# Fitting an antibody to a Corynebacterium thioredoxin family protein

A leucine on a beta strand sits at the heart of this site, with an alanine-rich helical face to one side and acidic residues around the edges. It belongs to the target, a thioredoxin family protein from Corynebacterium, and the binder is an antibody Fv. All structures here are computer models, and every effect on binding is predicted from them rather than measured.

Target sequence: MKQVELMVRATCGSCERVAAQIAPVVEQCGAQLTLVDVDASPSLNAEFGDRVPVVVIDGEEFACWEVDNADLAEALSE

Starting Fv: VH: EVQLVESGGGLVQPGGSLRLSCAASGFTFSSYEMHWVRQAPGKGLEWVAYINPDDDEISYADSVKGRFTISADTSKNTAYLQMNSLRAEDTAVYYCARSRRDGGLPFRYWGQGTLVTVSS VL: DIQMTQSPSSLSASVGDRVTITCRASQSIYFQLAWYQQKPGKAPKLLIYSVFLLASGVPSRFSGSRSGTDFTLTISSLQPEDFATYYCQQNYRLPLTFGQGTKVEIK

The predicted pose of the binder on its target:
């Protein structure tokens, strides 16, 4: 089961939109979606804080700011 | 179709034992965590225990540790809750619920519940 | 343990009302918060997970939000089928814990 992490912040308006956009695709592909608040960890904030939302698949960054659902579905099917 | 069906509830005296079963179907049993959540009459929801059937990772609420044992039989797609040393405060409807592997959200699928009554 | 304090314990409302239910966590749980609906004699039903994501089949009149450790479930226009008890739940740390519930009744 692939692990999809969406790096987010509470103050990020587009993070909610992207989360709602990708959630159905992640579920349909049999993967797991977790929202990770970058403010919970100094290292996450340093790596991702200026670039949220960031989609990470199995530990590798896939996309930031905007996500194409077709590209995401293809990546989750590999 | 995902289904969870609890069984094994009933009336038991304080100090007694009971084993609950949660028969699962419609999904790959070992890919999900199985949980027990209980609700005393007229009260709220209380998480009891979980098992990951793949690696037998288990955790219990403090209120039941040492008295209850959760287990799973992957060949039967069934989770169990062995309840020993039962007390009046264990009286509740017991639900089984399925979650994604890592930590219990969301409880998207629930069984119908089975009633356990602990009374003299 | 993380305590989830839910308010109000009950409320009375009319069809068409905007209903707001709040839940406060005793410590940070970030986005690890779900809302459930339960009708008498039935198992709970998942409404919202990750603070604001609607479960499949849940009407858009339901929404969720977060401000720090305060979480809100909103029903924008209450319908007859929404009279039920609502629970929040955190899954940030074991033991998993629920709020005590909010009963929404017909005025």
């Amino acid at each position: 089961m692939k692990q999809v992490e969406l790096m987010v912040r509470a103050t990020c308006g587009s993070c909610e939109r992207v989360a709602a956009q990708i959630a159905p695709v992640v579920e349909q592909c049999g993967a797991q979606l977790t929202l990770v608040d970058v403010d919970a960890s100094p290292s996450l904030n340093a790596e991702f804080g200026d670039r949220v939302p960031v989609v990470v698949i199995d530990g590798e960054e896939f996309a930031c700011w905007e996500v194409d659902n077709a590209d995401l579905a293809e990546a989750l099917s590999e | 179709e995902v289904q969870l069906v609890e069984s094994g509830g009933g009336l038991v005296q304080p100090g007694g034992s009971l084993r609950l079963s949660c028969a699962a179907s419609g999904f790959t049993f070992s890919s999900y965590e199985m949980h027990w959540v209980r609700q005393a009459p007229g009260k709220g929801l209380e998480w009891v225990a979980y098992i990951n059937p793949d690696d037998d990772e288990i955790s219990y609420a403090d209120s039941v540790k040492g008295r209850f044992t959760i287990s799973a039989d992957t060949s039967k797609n069934t989770a169990y809750l062995q309840m020993n040393s039962l007390r009046a405060e264990d009286t509740a409807v017991y639900y089984c619920a399925r979650s994604r592997r890592d930590g219990g959200l969301p409880f998207r699928y629930w069984g119908q519940g089975t009633l356990v009554t602990v009374s003299s | 343990d993380i305590q989830m304090t839910q308010s109000p314990s009950s409320l009375s409302a009319s069809v068409g009302d905007r209903v707001t239910i709040t839940c406060r966590a005793s410590q940070s749980i970030y986005f690890q918060l779900a809302w459930y609906q339960q009708k008498p004699g039935k198992a709970p039903k998942l409404l919202i997970y990750s603070v604001f994501l609607l479960a499949s089949g849940v009407p858009s009149r339901f929404s969720g939000s977060r401000s720090g450790t305060d979480f809100t479930l909103t029903i924008s226009s209450l319908q007859p089928e929404d009279f039920a008890t609502y629970y929040c739940q955190q899954n940030y740390r074991l033991p998993l814990t629920f709020g005590q519930g909010t009963k929404v009744e017909i005025k």

HC and LC mark the binder's heavy and light chains, each numbered sequentially rather than by an antibody scheme. Each mutant is compared with the parent, the best design up to that point.

At the start, LC Tyr30, Phe31 and Gln32 lie along the target strand that carries Leu35 and Asp37, while LC Phe52 and Leu53 cover the neighbouring helix. HC Arg100 rests against target Gln32. Salt bridges join HC Arg108 to target Glu27 and LC Arg66 to target Asp37.

## 1. LC Q32R

Q: Does LC Q32R weaken or strengthen binding to the target?

A: It is predicted to weaken it greatly. In the parent, LC Gln32 in CDR-L1 hydrogen-bonds to the backbone of target Leu35. With arginine, the model finds no reliable placement for the binder. A backbone partner has little freedom to move, so the longer, charged side chain probably cannot fit where the amide does.

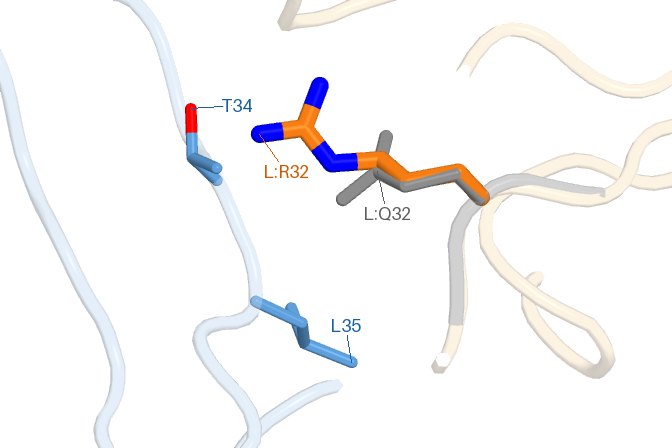
LC Q32R laid onto the parent's pose near target Thr34 and Leu35, with the old side chain gray, the new one orange and target residues blue. These views use one predicted model apiece and draw its polar contacts as dashes; the text follows the consensus of the predictions, so the two can differ.

## 2. HC R100Q

Q: How would binding shift if the binder took on HC R100Q?

A: It would probably strengthen. Arginine and glutamine at this CDR-H3 position both lie against target Gln32, so the contacts alone do not explain the gain. A shorter, neutral side chain may be easier to bury beside an uncharged partner. This mutant becomes the parent.

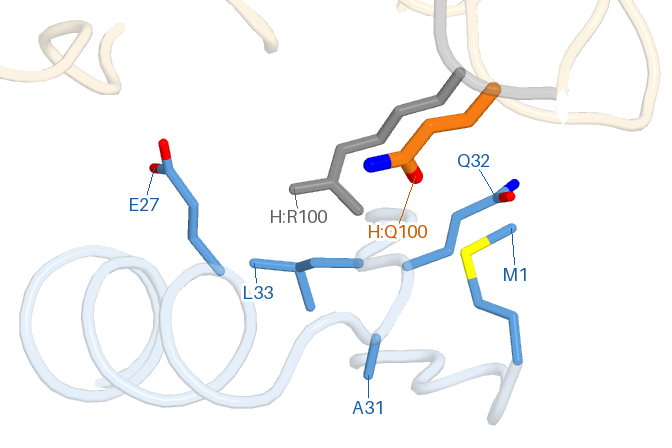
HC R100Q with target Met1, Glu27, Ala31, Gln32 and Leu33.

## 3. HC Y32R + LC F52P + LC S56E

Q: With HC Y32R + LC F52P + LC S56E, is binding tightened or loosened?

A: Much loosened, by the look of the prediction. In the parent, HC Tyr32 in CDR-H1 touches target Met1. In CDR-L2, LC Phe52 covers target Glu16, Ala19 and Leu35, while LC Ser56 has no lasting contact. The mutant has no dependable docking geometry. Losing two aromatic rings is a plausible cause, but no single mutation can be blamed.

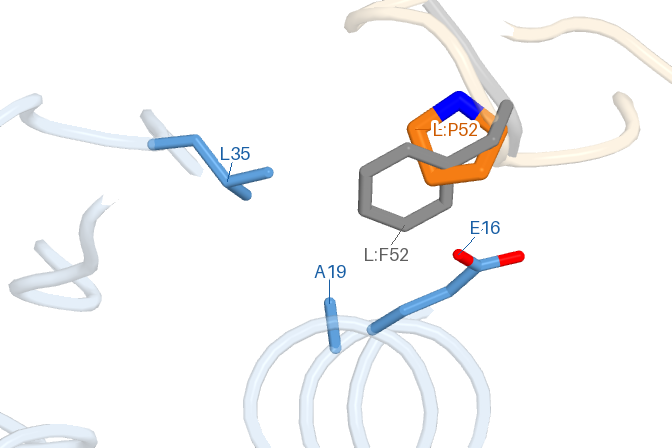
LC F52P laid onto the parent's pose, with target Glu16, Ala19 and Leu35.

## 4. LC Y30I

Q: Does the binder bind the target better with LC Y30I?

A: No, predicted binding is far worse. LC Tyr30 in CDR-L1 leans on target Asp37 and Ala40, and with isoleucine the modelled complex becomes uncertain. A branched, wholly nonpolar side chain may be a poor neighbour for the aspartate.

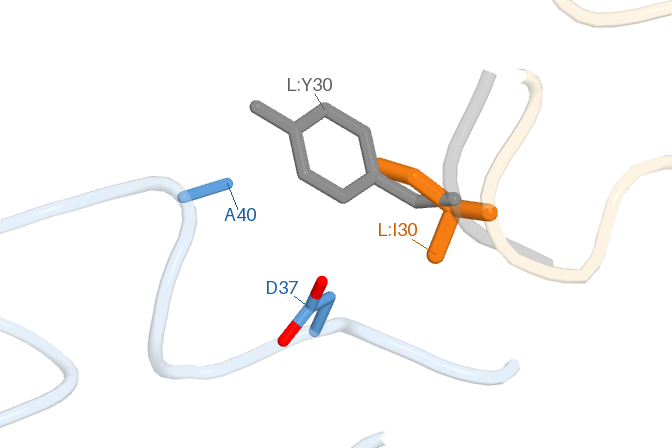
LC Y30I beside target Asp37 and Ala40.

## 5. LC L53F

Q: Does LC L53F weaken or strengthen binding?

A: It weakens it sharply in the model. LC Leu53 in CDR-L2 sits on the helical patch formed by target Ala19, Ala20 and Ala23. Phenylalanine is also hydrophobic, yet gives no convincing complex. Alanines have no flexible side chain to move aside, so the larger ring may not fit.

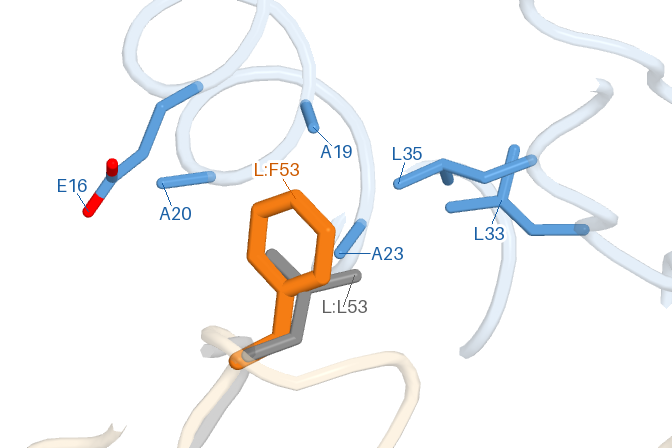
LC L53F laid onto the parent's pose near target Ala19, Ala20, Ala23 and Leu35.

## 6. LC L53K

Q: How would binding shift with LC L53K?

A: It is expected to weaken greatly. Lysine replaces the leucine over the same target alanines, and again the binder has no well-defined position. Their methyl groups offer nothing to offset a buried charge. Together with the phenylalanine result, this suggests that the patch selects for both shape and nonpolar character.

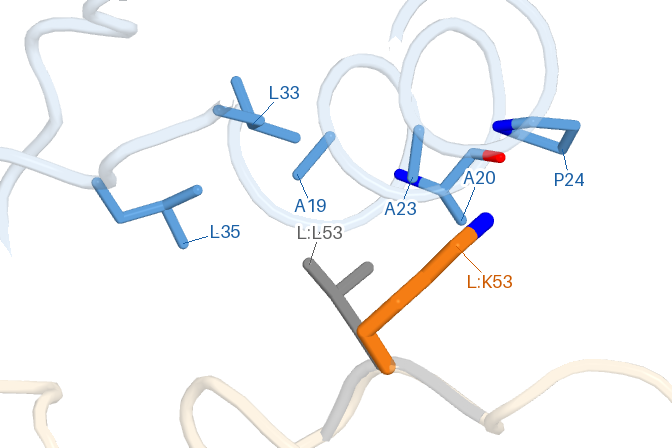
LC L53K laid onto the parent's pose near target Ala19, Ala20, Ala23 and Pro24.

## 7. LC F52I

Q: With LC F52I, is binding tightened or loosened?

A: Greatly loosened, according to the model. The ring of LC Phe52 reaches from target Glu16 and Ala19 on the helix to Leu35 on the strand. With isoleucine, no trustworthy arrangement emerges. The smaller side chain probably cannot span that gap, a problem proline would share.

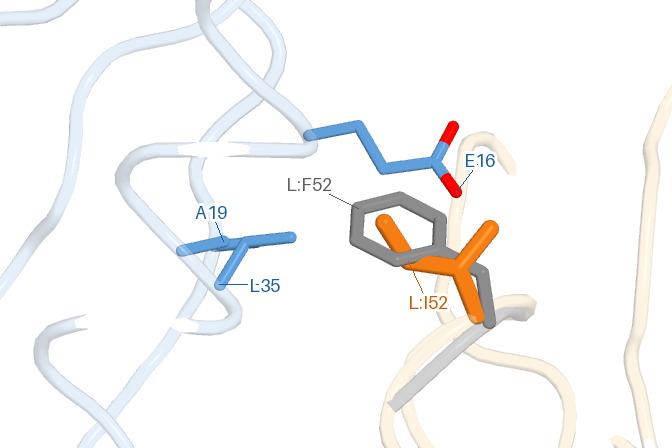
LC F52I laid onto the parent's pose, with target Glu16, Ala19 and Leu35.

## 8. LC Y30M

Q: Does the binder bind better with LC Y30M?

A: No, it is computed to bind far worse. Methionine touches target Asp37 and Ala40 just as LC Tyr30 does, so the contacts do not account for the drop. Like isoleucine, it lacks a strongly polar group, which may matter at this spot.

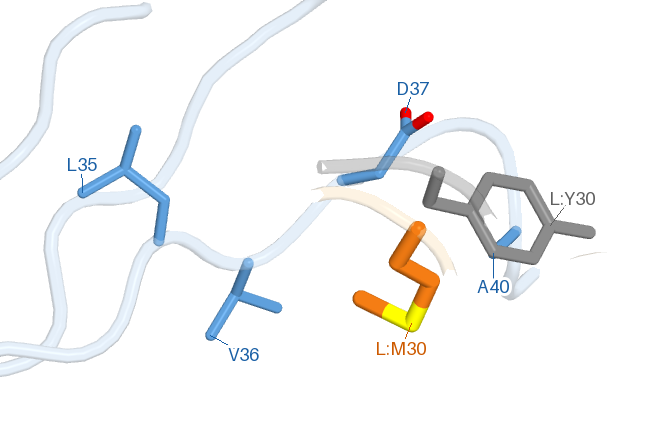
LC Y30M with target Leu35, Val36, Asp37 and Ala40.

## 9. HC D55E + P106Y + R108K

Q: Does HC D55E + P106Y + R108K weaken or strengthen binding?

A: The prediction is a large weakening. HC Asp55 in CDR-H2 and HC Pro106 in CDR-H3 have no steady hold on the target, whereas HC Arg108, also in CDR-H3, pairs with target Glu27. The mutant cannot be placed with confidence. Replacing a proline could reshape the loop, but this mutant alone cannot separate the three effects.

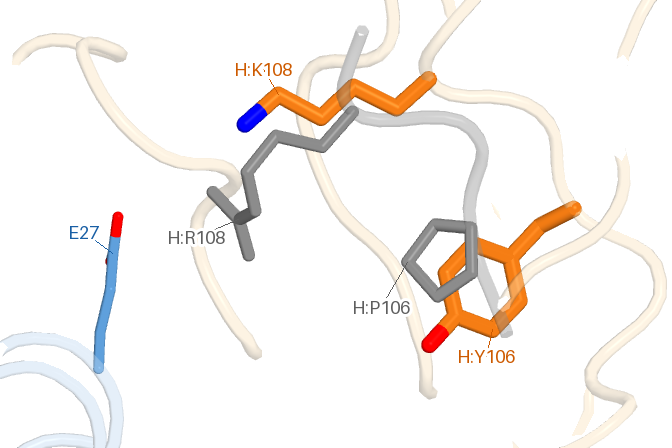
HC R108K and P106Y, shown with target Glu27.

## 10. HC R101Y

Q: How would binding shift if the binder took on HC R101Y?

A: It would likely weaken in the model. HC Arg101 in CDR-H3 uses its backbone to hydrogen-bond to target Gln32. Tyrosine keeps that bond and also lays its side chain against the glutamine. The contacts leave the loss unexplained, and show that touching more of the target need not help.

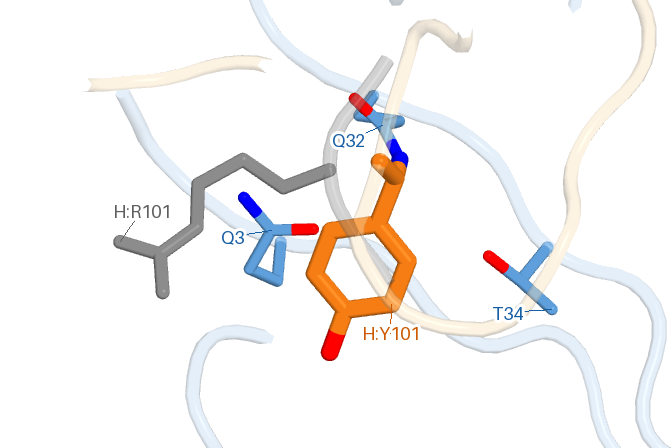
HC R101Y near target Gln3, Gln32 and Thr34.

## 11. HC R108K

Q: With HC R108K alone, is binding tightened or loosened?

A: Tightened, going by the prediction. Lysine keeps the salt bridge that arginine makes with target Glu27, and its smaller charged tip may suit the space better. The loss in mutant 9 therefore probably involves HC D55E, HC P106Y or the combination. This mutant becomes the parent, carrying HC R100Q + R108K.

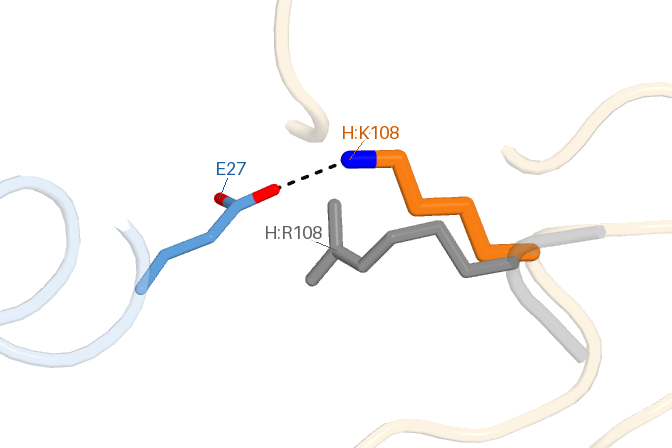
HC R108K beside target Glu27.

## 12. HC R101H

Q: Does the binder bind better with HC R101H?

A: No, predicted binding is about the same. The backbone hydrogen bond from HC Arg101 to target Gln32 drops away, and histidine makes no consistent contact in its place. Neither that bond nor the arginine's charge seems essential here. The parent is kept.

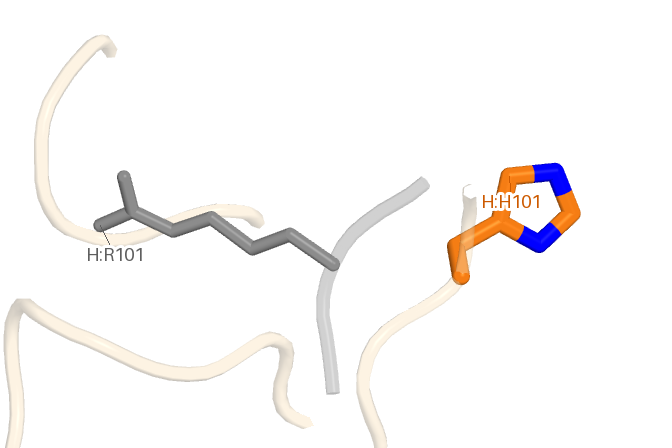
HC R101H, with the parent laid onto the mutant's pose and no target residue close enough to be drawn.

## 13. LC Y30E

Q: Does LC Y30E weaken or strengthen binding?

A: Neither; it holds roughly steady in the model. Glutamate keeps the tyrosine's contacts with target Asp37 and Ala40 and adds a hydrogen bond to the Asp37 backbone, while LC Phe31 loses touch with target Arg9. Tyrosine and glutamate both have polar tips, unlike isoleucine and methionine, so polarity may count for more here than a ring. The parent stays unchanged.

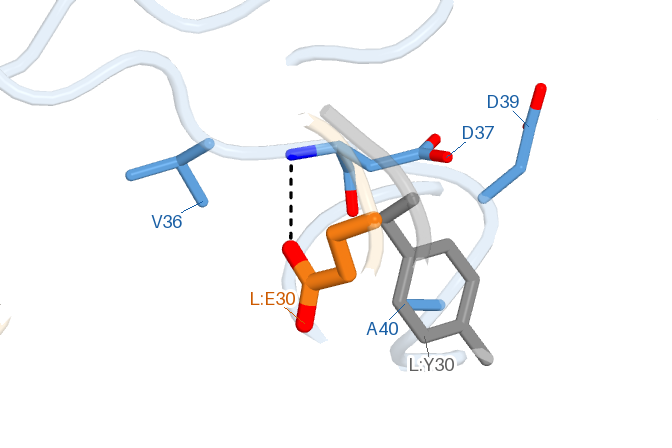
LC Y30E with target Val36, Asp37, Asp39 and Ala40.

## 14. HC R101H + HC D102R + LC F31Y

Q: How would binding shift with HC R101H + HC D102R + LC F31Y?

A: It is predicted to strengthen greatly. HC His101 now retains the backbone bond to target Gln32. Next to it in CDR-H3, HC Asp102 grazes target Thr34 in the parent, and its arginine replacement only brushes target Gln32. In CDR-L1, LC Tyr31 keeps the phenylalanine's contacts with target Val8, Leu35 and Asp37 but gives up Arg9 and Ala10.

New contacts appear at unmutated positions. HC Gln100 reaches target Met1 and hydrogen-bonds to the backbone of target Ala31, and the HC Gly103 backbone bonds to target Thr34. CDR-H3 seems to settle more closely along the strand. HC R101H is neutral alone, so the gain probably needs at least one of the other mutations, though neither is isolated. All three pass into the new parent.

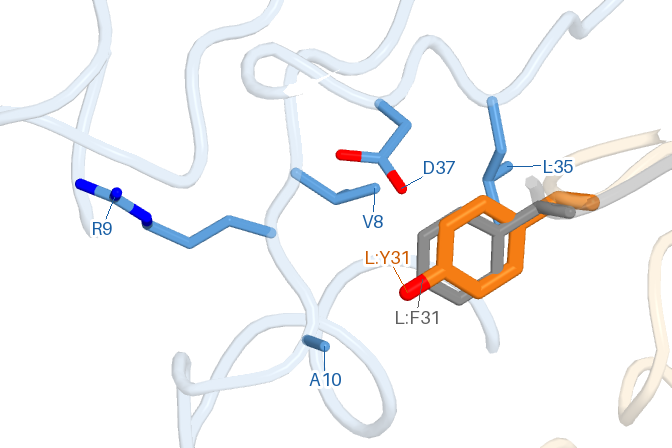
LC F31Y with target Val8, Arg9, Ala10, Leu35 and Asp37.

## 15. HC Y32M

Q: With HC Y32M, is binding tightened or loosened?

A: Markedly loosened, the model suggests. HC Tyr32 rests against target Met1, and methionine fails to keep that contact. HC Gln100 also loses its hold on target Met1, Ala31 and Gln32. The tyrosine ring may therefore brace CDR-H3 as well as touch the target.

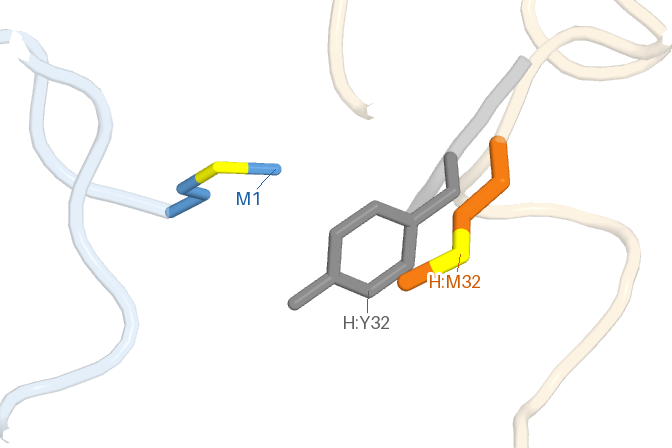
HC Y32M near target Met1.

## 16. HC G104Q

Q: Does the binder bind better with HC G104Q?

A: No, it is predicted to bind far worse. HC Gly104 in CDR-H3 skims target Gln32, Leu33 and Thr34, whereas glutamine makes no lasting contact. HC His101 gains a hydrogen bond to target Gln3, and HC Leu105 meets target Gln32. However, the bonds from HC Gln100, His101 and Gly103 to target Ala31, Gln32 and Thr34 all disappear. Glycine probably permits a close approach or a backbone turn that a side chain disrupts.

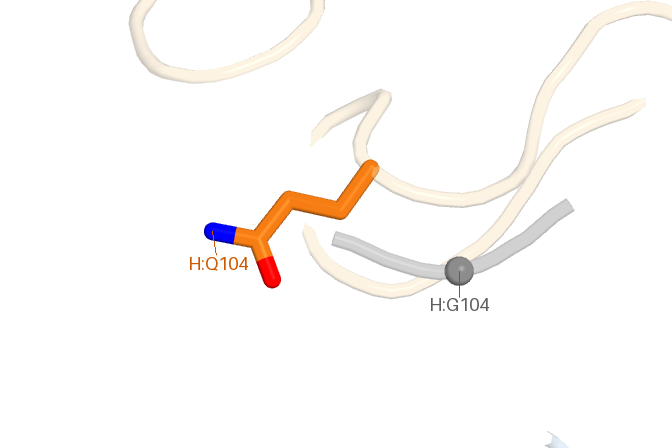
HC G104Q, with the parent laid onto the mutant's pose and no target residue close enough to be drawn.

## The resulting design

The best design is mutant 14, which differs from the start by HC R100Q + R101H + D102R + R108K and LC F31Y. Its predicted binding is far better than that of the starting Fv, and its interface is modelled with confidence.

Final Fv: VH: EVQLVESGGGLVQPGGSLRLSCAASGFTFSSYEMHWVRQAPGKGLEWVAYINPDDDEISYADSVKGRFTISADTSKNTAYLQMNSLRAEDTAVYYCARSQHRGGLPFKYWGQGTLVTVSS VL: DIQMTQSPSSLSASVGDRVTITCRASQSIYYQLAWYQQKPGKAPKLLIYSVFLLASGVPSRFSGSRSGTDFTLTISSLQPEDFATYYCQQNYRLPLTFGQGTKVEIK

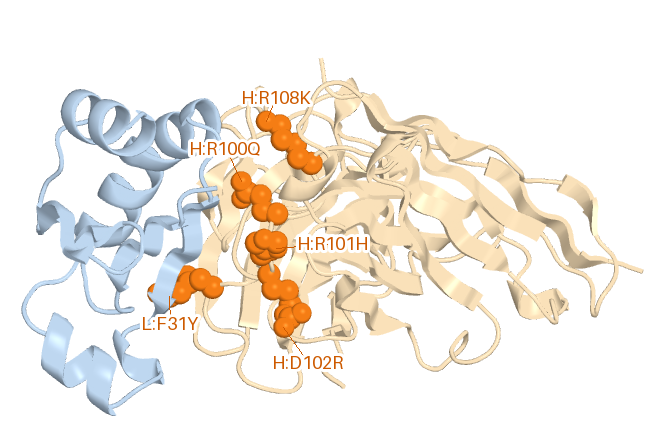
The whole final complex, with the target pale blue, the binder pale orange and side chains that differ from the start as orange spheres.

## What this target wants

Around target Leu35 and the alanine patch, the predictions favor a close match of shape: an aromatic ring at LC 52, leucine at LC 53 and glutamine at LC 32 to meet the strand backbone. LC 31 is aromatic throughout, and LC 30 does best with a polar tip beside target Asp37. The acidic edges pair with positive residues: lysine in preference to arginine at HC 108 for Glu27, and the untested LC Arg66 for Asp37.

Along target Ala31 to Thr34, the models favor a closely seated CDR-H3, with glutamine at HC 100, glycine at HC 104 and HC Tyr32 alongside at target Met1. HC His101, HC Arg102 and LC Tyr31 are supported as a set.

The predictions argue against a ring or positive charge at LC 53, a smaller residue at LC 52, arginine at LC 32 and nonpolar replacements at LC 30. They also disfavor tyrosine at HC 101, removing the ring at HC 32 and adding bulk at HC 104.